Designing a minibinder against a DUF4123 domain protein

The target is a DUF4123 domain-containing protein from Stenotrophomonas; the sequence used may be only one domain of it. The binder is a 66-residue minibinder. Every structure and outcome below is computed by a structure prediction model, not measured, and real binding may differ.

Target sequence: MEYAIVDAAASPQIANVLGGYATSGIAWPLFEHQPEASSADVGPWLIQLNGDGWVRRWLLNLEARPGRVCWVTSDEPVGAVIEHLQARLEVRLSDGGLALFRFWDGRALYRVWTVMTREQKRAFMAPFLRWSVWLQGQQWQLDRDVVEKS
Starting binder sequence: SKAERLRRLLREAAADDDDDGSGKVAVHPDRRDPNRDYRGALEIVVNDDDDVAKLERLLGAFEFVR

The two are predicted to dock like this:
Amino acid sequence: MEYAIVDAAASPQIANVLGGYATSGIAWPLFEHQPEASSADVGPWLIQLNGDGWVRRWLLNLEARPGRVCWVTSDEPVGAVIEHLQARLEVRLSDGGLALFRFWDGRALYRVWTVMTREQKRAFMAPFLRWSVWLQGQQWQLDRDVVEKS
Amino acid sequence: SKAERLRRLLREAAADDDDDGSGKVAVHPDRRDPNRDYRGALEIVVNDDDDVAKLERLLGAFEFVR
């Protein structure tokens, strides 16, 4: 199944459109059932891509600005994808401090990826076949098969 | 409030149009502690090779905690 992760904080219009897709049962706020739930309208959302192309065209327009959209594919049930992502919203840093990890911004994911261990990369990618981001005029792509063999 | 600070941090991070991979890596409104200065926005921005070494020091043993 193909999904995207969208940053609702990028504009109120994006948050409103995602809310509409949630009513249609194809979008889910990742802050739901998390301590950040009251801020879902400025948080990351998972949205399912269907075959009709309306969602994809909208997301391609959003992708004109950096950090708004990640593209992911998974064979796991959507509930398992959501739980996996929610489990990775918060990190403990080397100084013992806590931080909300902005993996839904491809620029941020790119930088954290460079410092992940092999095991951290495998755990992060476990439910995903592919994670794709448009970054600096190029497609940056993570493949689970490549991570598992590295 | 804590929620208002988080919302501000998330909006500021999303408003950054820099396409060189320097986006805000992480934020946390609860970093402040009356007895420590952990209470503040954590923004990790990496713009060049020297900053990668700093990122590795900060994130080198990070772990997911939810």
């Amino acid at each position: 199944m193909e999904y995207a992760i969208v940053d609702a904080a990028a504009s109120p219009q994006i948050a409103n459109v995602l809310g509409g897709y949630a009513t249609s049962g194809i979008a889910w706020p990742l802050f739901e059932h998390q301590p950040e739930a009251s801020s879902a309208d400025v948080g990351p959302w998972l949205i399912q891509l269907n075959g009709d192309g309306w969602v994809r065209r909208w997301l391609l327009n959003l992708e004109a600005r950096p950090g708004r959209v990640c593209w992911v594919t998974s064979d796991e049930p959507v509930g398992a994808v959501i739980e996996h992502l929610q489990a990775r919203l918060e990190v403990r840093l080397s100084d013992g401090g806590l931080a909300l990890f902005r993996f839904w911004d491809g620029r941020a994911l790119y930088r954290v990826w460079t410092v992940m261990t092999r095991e951290q990369k495998r755990a992060f990618m476990a439910p995903f076949l592919r994670w794709s981001v448009w970054l600096q005029g190029q497609q940056w792509q993570l493949d689970r098969d490549v991570v598992e063999k590295s | 409030s804590k929620a208002e600070r988080l919302r501000r941090l998330l909006r500021e991070a999303a408003a950054d149009d820099d396409d060189d991979g320097s986006g805000k890596v992480a934020v946390h409104p609860d970093r402040r502690d009356p007895n420590r200065d952990y209470r503040g926005a954590l923004e990790i921005v990496v713009n060049d090779d020297d900053d990668v070494a700093k990122l590795e020091r900060l994130l080198g043993a990070f772990e997911f905690v939810r």

The site on the target combines three surfaces. Strands carry E90 to L93 and L98 to F101, helices carry R107 to V115 and Q120 to F124, and loops add E36, D41 and R102. It is greasy in the middle (V91, L98, L100, V112, V115), with acidic residues (E36, D41, E90, D95) and basic ones (R102, R107, R111) around it. In the starting model, binder helix 1 lies near E36, D41 and V42, binder strand 1 pairs with the target strand around L100, and the binder's C-terminal end runs along E90 to R92.

1. Trial 1 combines three substitutions: R to Q at position 7, L to F at position 10 and L to R at position 42. In the starting design, R7 on helix 1 forms a salt bridge with target D41 and packs on V42, L10 packs on F31 and V42, and L42 has no steady target contact. The variant is much less likely to bind, by the model, and the starting design remains the running best. No clear placement emerges, so there are no new contacts to read. One plausible factor is charge: glutamine is neutral and cannot keep the salt bridge to D41.

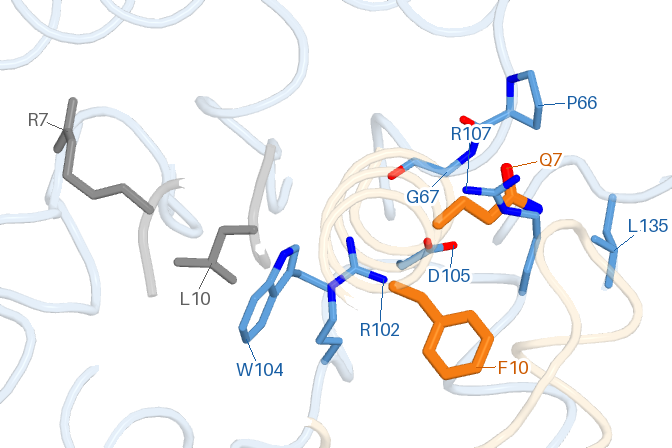
Close-up of L to F at position 10 and R to Q at position 7, laid onto the earlier design's pose, near target residues W104, D105 and R107; the old side chain is gray, the new one orange and the target blue. Each close-up shows one of several predicted models, with close polar atoms joined by dashes; only those that persist from model to model count as bonds in the text.

2. Trial 2 makes four substitutions: P to I at position 29, I to V at position 44, V to E at position 46 and G to A at position 60. Before them, only V46 touches the target, packing on R111 and forming a backbone H-bond to it. By the model, this version is more likely to bind, and all four substitutions carry forward. I29 now packs on target E90, L98, A99 and L100 and pairs backbone to backbone with L98, while A60 gains a backbone H-bond to S94. E46 has no steady contact. A greasy side chain probably suits the L98 to L100 strand, though the four changes are not separated.

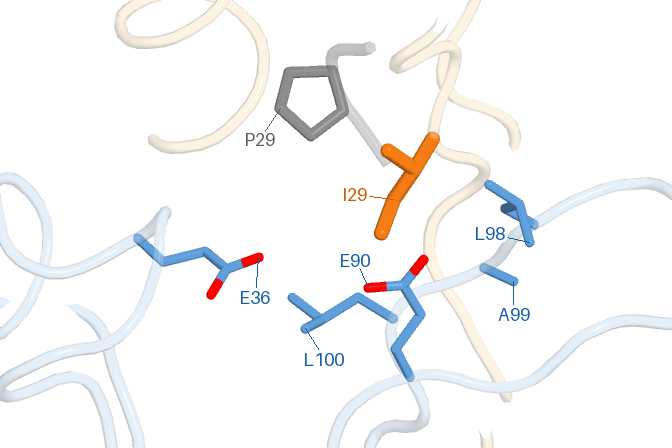
Close-up of P to I at position 29, with the old binder laid onto the new pose, near target residues E90, L98, A99 and L100.

3. Trial 3 tests V to T at position 27, F to V at position 62 and R to L at position 66. V27 pairs backbone to backbone with target L100. F62 packs on V91, M116 and Q120, and R66 packs on P35, A87, L89 and E90 while bridging to E36 and E90. The result is less likely to bind, by the model, so the running best stays. T27 keeps its backbone pairing, but V62 and L66 have no steady contact. Losing the positive charge of R66 beside two acidic residues is a likely part of the cost, even though binder R31 picks up a salt bridge with E36.

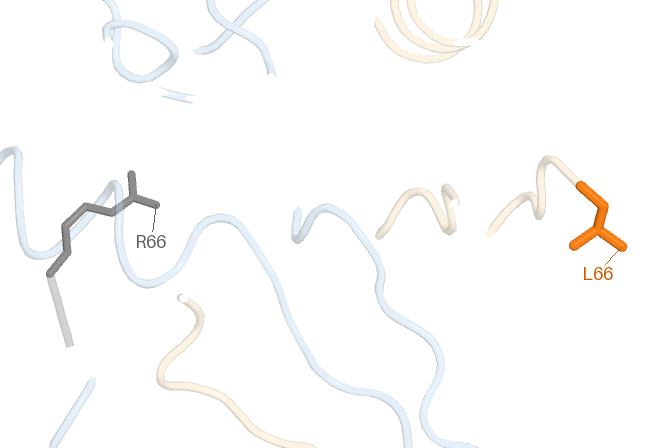
Close-up of R to L at position 66, with the old binder laid onto the new pose; no target residue is close enough to be drawn.

4. Trial 4 brings D to S at position 18, G to Q at position 23 and R to D at position 66. D18 forms a backbone H-bond to target R107, G23 only grazes R107, and R66 holds E36 and E90 as before. The model again finds binding less likely, and nothing carries forward. S18 keeps the backbone bond and Q23 finds no steady partner, while D66 just brushes A87. An acidic side chain near E36 and E90 puts like charges together, which may explain some of the loss.

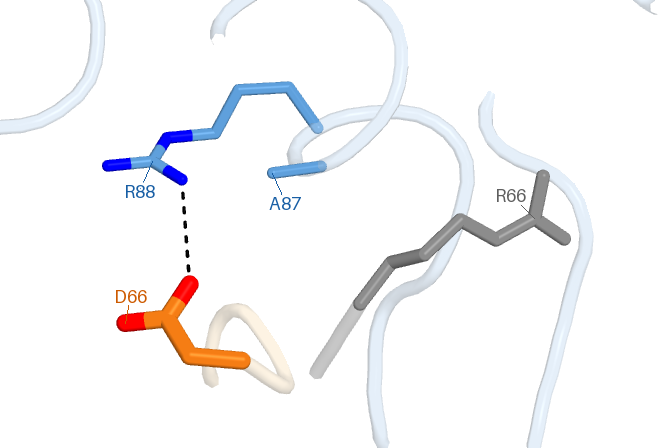
Close-up of R to D at position 66, with the old binder laid onto the new pose, near target residues A87 and R88.

5. Trial 5 has R to A at position 7, D to E at position 16, A to V at position 61 and R to M at position 66. Both arginines make salt bridges, R7 with target D41 and R66 with E36 and E90; D16 and A61 contribute backbone H-bonds to R107 and S94. With all four changed, the design is much less likely to bind, by the model, and the running best is kept. The binder has no well-defined position on the target. Removing two positive charges that face acidic residues is a reasonable suspect, but the trial cannot isolate it.

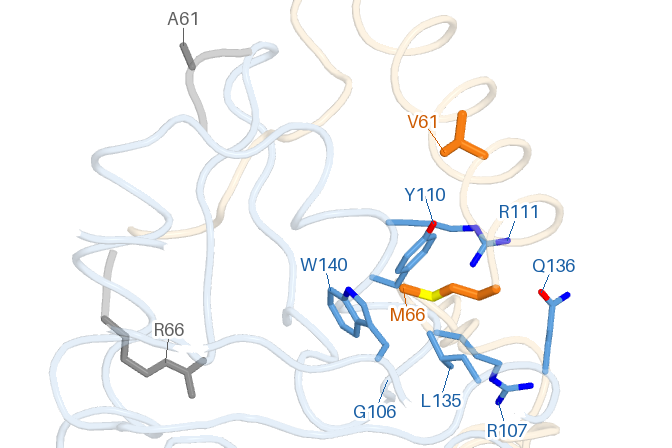
Close-up of R to M at position 66 and A to V at position 61, laid onto the earlier design's pose, near target residues R107, Y110, R111 and Q136.

6. Trial 6 introduces A to S at position 14, V to D at position 45 and F to W at position 64. A14 packs on target A9, V45 has no steady contact, and F64 packs on R88, V91 and F101. This combination is more likely to bind, by the model, and becomes the running best. S14 adds H-bonds to D7 and to the backbone of A10, plus a backbone H-bond to R107. W64 gives up F101 but reaches M116, Q120, A123 and F124, and D45 merely grazes R111. The larger aromatic surface of tryptophan probably helps, as may the polar group of serine; the trial does not say which matters more.

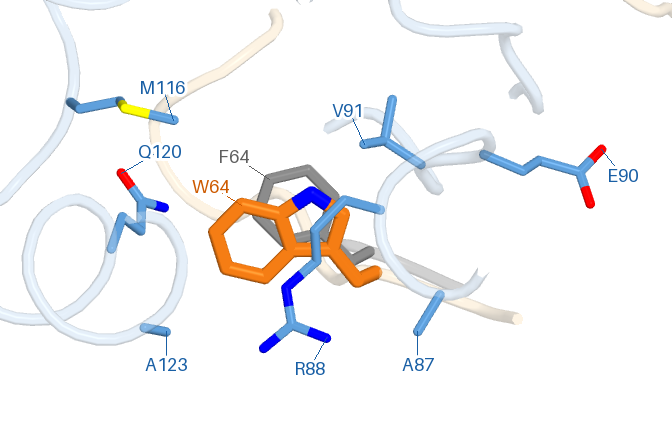
Close-up of F to W at position 64, near target residues R88, V91, M116, Q120 and A123.

7. Trial 7 changes E to V at position 46, A to D at position 61 and W to F at position 64. In the running best, E46 packs on target Y110 and R111, A61 forms a backbone H-bond to S94, and W64 covers R88, V91, M116, Q120, A123 and F124. The variant turns out much less likely to bind, by the model, and is set aside. F64 returns to R88, V91 and F101, V46 keeps only R111, and D61 loses its backbone bond. The smaller ring covers less of the target, which fits the direction of the result, but its share is unknown.

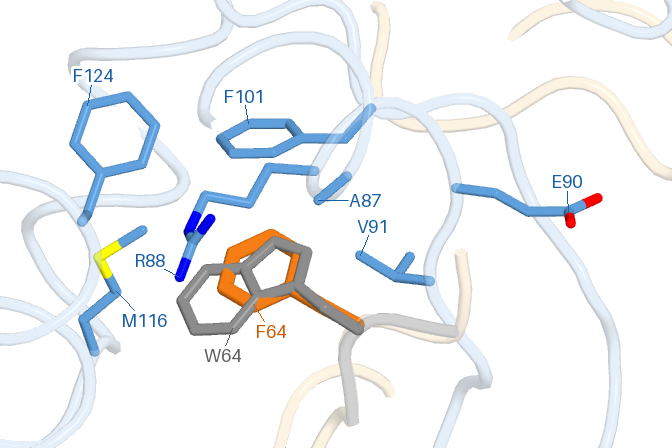
Close-up of W to F at position 64, near target residues R88, V91, F101, M116 and F124.

8. Trial 8 pairs two tryptophans with an asparagine: D to W at position 16, V to W at position 25 and V to N at position 65. D16 barely meets target P66 and R107, V25 packs on R107, A108 and R111, and V65 pairs backbone to backbone with E90 while packing on E90, V91 and R92. Binding becomes much less likely, by the model, and the running best holds. W25 keeps only R111, and neighboring A26 and V27 lose their backbone bonds to R102. W16 gains a backbone H-bond to R107, and N65 keeps its pairing and adds an H-bond to E90. The bulk of W25 may disturb the strand, but the contacts do not settle the matter.

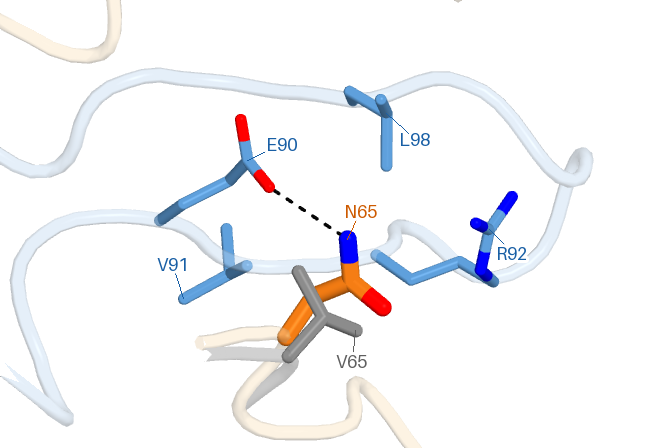
Close-up of V to N at position 65, near target residues E90, V91, R92 and L98.

9. Trial 9 puts in S to D at position 14, Y to R at position 38 and L to E at position 58. S14 bonds to target D7 and to the backbone of A10, Y38 H-bonds to E36, and L58 packs on L93 and D95 while its backbone bonds to S94. The model rates this much less likely to bind, and the running best is unchanged. It offers no dependable pose. D14 would bring a negative charge toward D7, and E58 another toward D95, so repulsion is a fair guess.

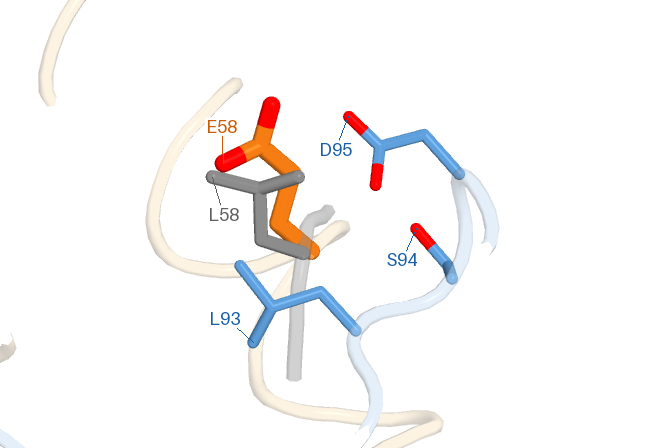
Close-up of L to E at position 58, near target residues L93, S94 and D95.

10. Trial 10 covers R to M at position 11, I to V at position 29, D to P at position 30 and R to D at position 31. R11 packs on target V42, I29 pairs with L100 and packs on L100 and R102, and D30 lightly touches L93, L98 and A99. R31 bridges to E90 and pairs backbone to backbone with L98. Taken together, the changes leave the design much less likely to bind, by the model, and none is kept. The placement is too uncertain to list contacts. Swapping R31 for an acidic residue beside E90 is an evident charge clash, though three other changes travel with it.

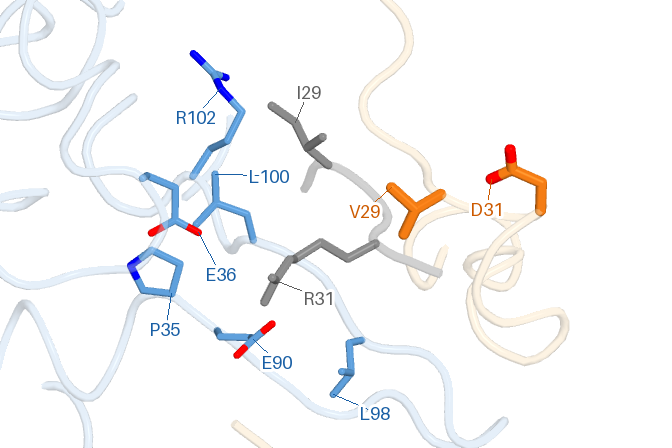
Close-up of I to V at position 29 and R to D at position 31, laid onto the earlier design's pose, near target residues E36, E90, L98 and L100.

11. Trial 11 sets S to F at position 14, V to S at position 44, L to K at position 58 and V to L at position 65. S14 bonds to target D7 and the backbone of A10, V44 packs on R111 and forms a backbone H-bond to it, L58 packs on L93 and D95, and V65 pairs with E90. The outcome is much less likely to bind, by the model, so the running best stands. No trustworthy interface is modelled. F14 cannot make the H-bonds of serine, and K58 puts a charge where leucine meets L93; either may contribute.

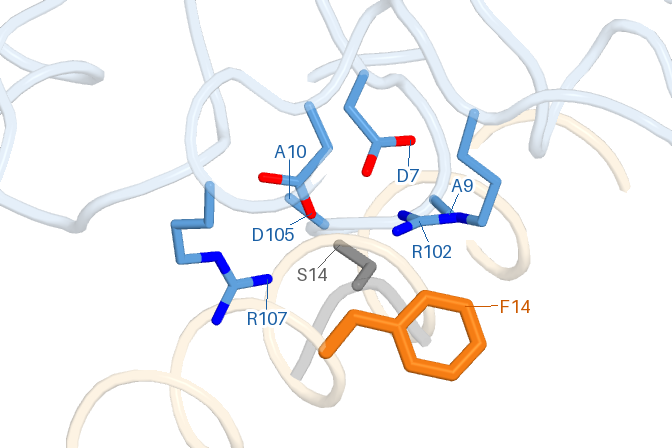
Close-up of S to F at position 14, laid onto the earlier design's pose, near target residues D7, A9, A10 and R107.

12. Trial 12 applies S to A at position 14, V to I at position 44 and W to Y at position 64. The old contacts are those already described: S14 with D7, A9 and A10, V44 with R111, and W64 with the patch from R88 to F124. Again the design is much less likely to bind, by the model, and the running best remains. The whole pose shifts. A14 keeps only A9, I44 pairs with R92 instead, and Y64 has no steady contact. Loss of the tryptophan's broad packing is the most visible change, but the shift blurs cause and effect.

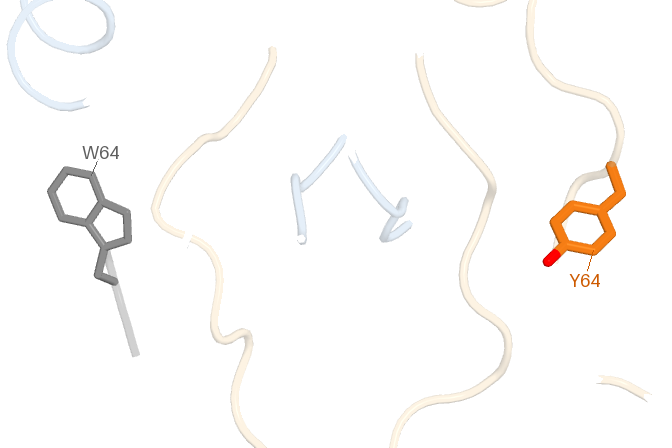
Close-up of W to Y at position 64, with the old binder laid onto the new pose; no target residue is close enough to be drawn.

13. Trial 13 consists of D to S at position 16, H to V at position 28 and R to I at position 31. D16 only skims target P66 and R107, H28 packs on L93 and A99, and R31 bridges to E90 while packing on E90 and L98. The new version is more likely to bind, by the model, and all three substitutions carry forward. V28 packs on A99 and F101, and I31 spreads over E90, L98, A99 and L100 with its backbone pairing intact. The salt bridge of R31 is gone, but binder R36 now makes one with E90. Greasy side chains likely suit this strand.

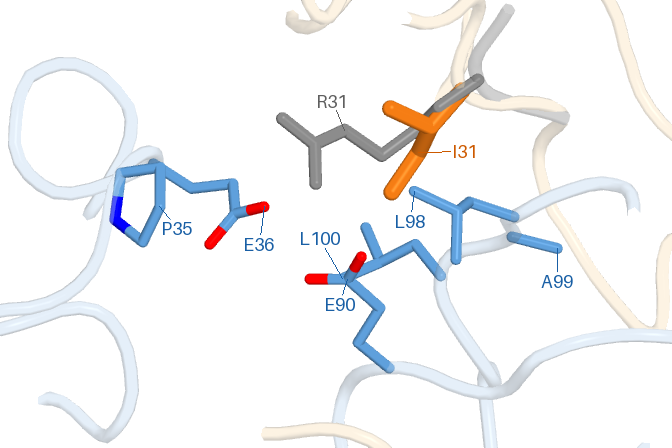
Close-up of R to I at position 31, near target residues E90, L98, A99 and L100.

14. Trial 14 swaps A to G at position 13, D to S at position 19 and L to T at position 55. A13 packs on target R102 and forms a backbone H-bond to R107, D19 barely reaches P66, and L55 packs on R111 and V115. The change makes binding less likely, by the model, and the running best is retained. G13 loses its firm contacts, S19 has none, and T55 only brushes R111. Threonine is smaller and more polar than leucine, a poorer match for V115.

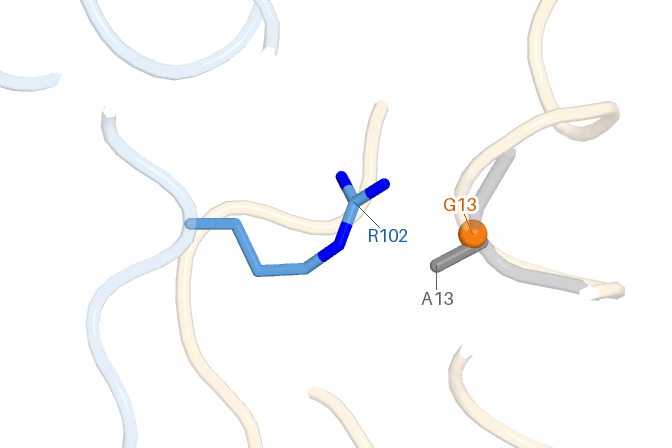
Close-up of A to G at position 13, near target residue R102.

15. Trial 15 includes S to L at position 14, D to G at position 20 and S to E at position 22. S14 bonds to target D7 and the backbone of A10, D20 pairs backbone to backbone with Q136, and S22 barely touches R111 and Q136. The variant is about as likely to bind as before, by the model, so the running best stays in place. L14 trades H-bonds for packing on D7, A9, A10, G67 and R68. G20 loses its pairing, while E22 packs on Q136. Gains and losses may roughly cancel.

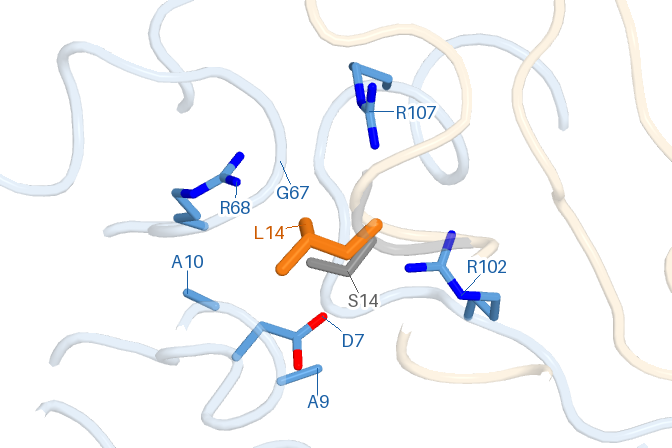
Close-up of S to L at position 14, near target residues D7, A9, A10, G67 and R68.

16. Trial 16 joins A to R at position 13, S to Q at position 14, V to T at position 44 and R to M at position 66. A13 packs on target R102, S14 bonds to D7 and A10, V44 packs on R111, and R66 bridges to E36 and E90. The set is much less likely to bind, by the model, and the running best does not change. The binder cannot be placed with confidence. R13 would bring positive charge near R102 and R107, and M66 removes it near E36 and E90, so both ends may suffer.

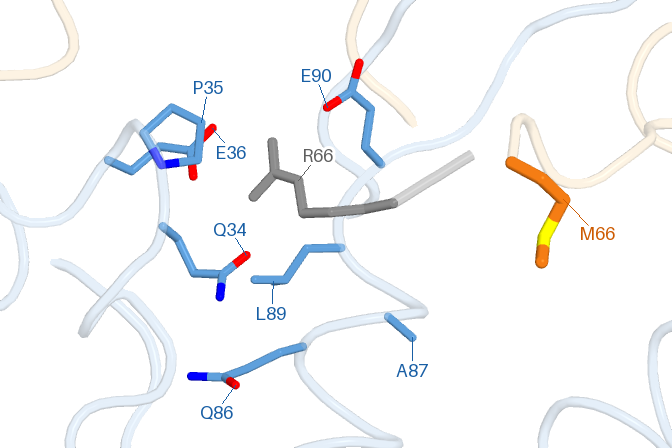
Close-up of R to M at position 66, laid onto the earlier design's pose, near target residues P35, E36, A87, L89 and E90.

The best design overall is the one from trial 13. By the model, it is much more likely to bind than the starting design, and its predicted interface is confident.

Best binder sequence: SKAERLRRLLREASASDDDDGSGKVAVVIDIRDPNRDYRGALEVDENDDDDVAKLERLLAAFEWVR

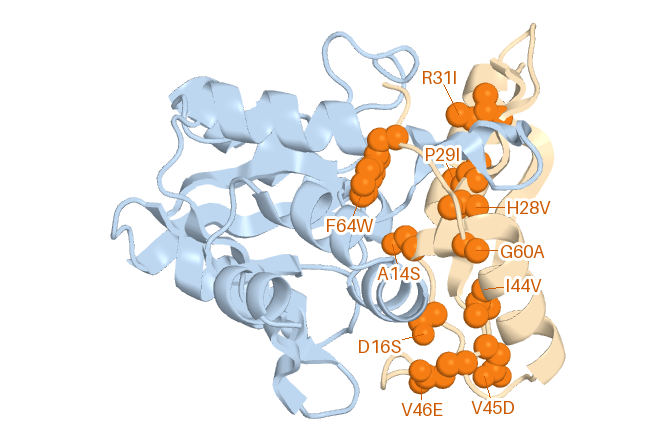
The whole final complex, with the target pale blue, the binder pale orange and the side chains that differ from the start shown as orange spheres.

What this target wants from a binder, as far as the predictions go, is a greasy core framed by well-placed charge. Along strand 1, they favor valine or isoleucine at positions 25 to 31 where the side chains meet A99, L100, F101 and A108; I29, V28 and I31 all arrive in favored sets. At position 64 they favor tryptophan over phenylalanine or tyrosine, and nearby F62 and L55 are best left large and nonpolar. Position 66 calls for arginine facing E36 and E90: leucine, aspartate and methionine all appear in weaker designs, always alongside other changes. R7, facing D41, shows a similar but thinner pattern. Position 58 favors leucine over either charge, and position 13 favors alanine over glycine or arginine. Position 14 is more forgiving, since serine and leucine come out level in their sets, while alanine, aspartate, phenylalanine and glutamine occur only in weaker ones after serine is in place. The things to avoid are acidic residues near D7, E36, E90 or D95, and polar replacements in the greasy core. Because every trial mixes several substitutions, these are leanings to test one at a time, not rules.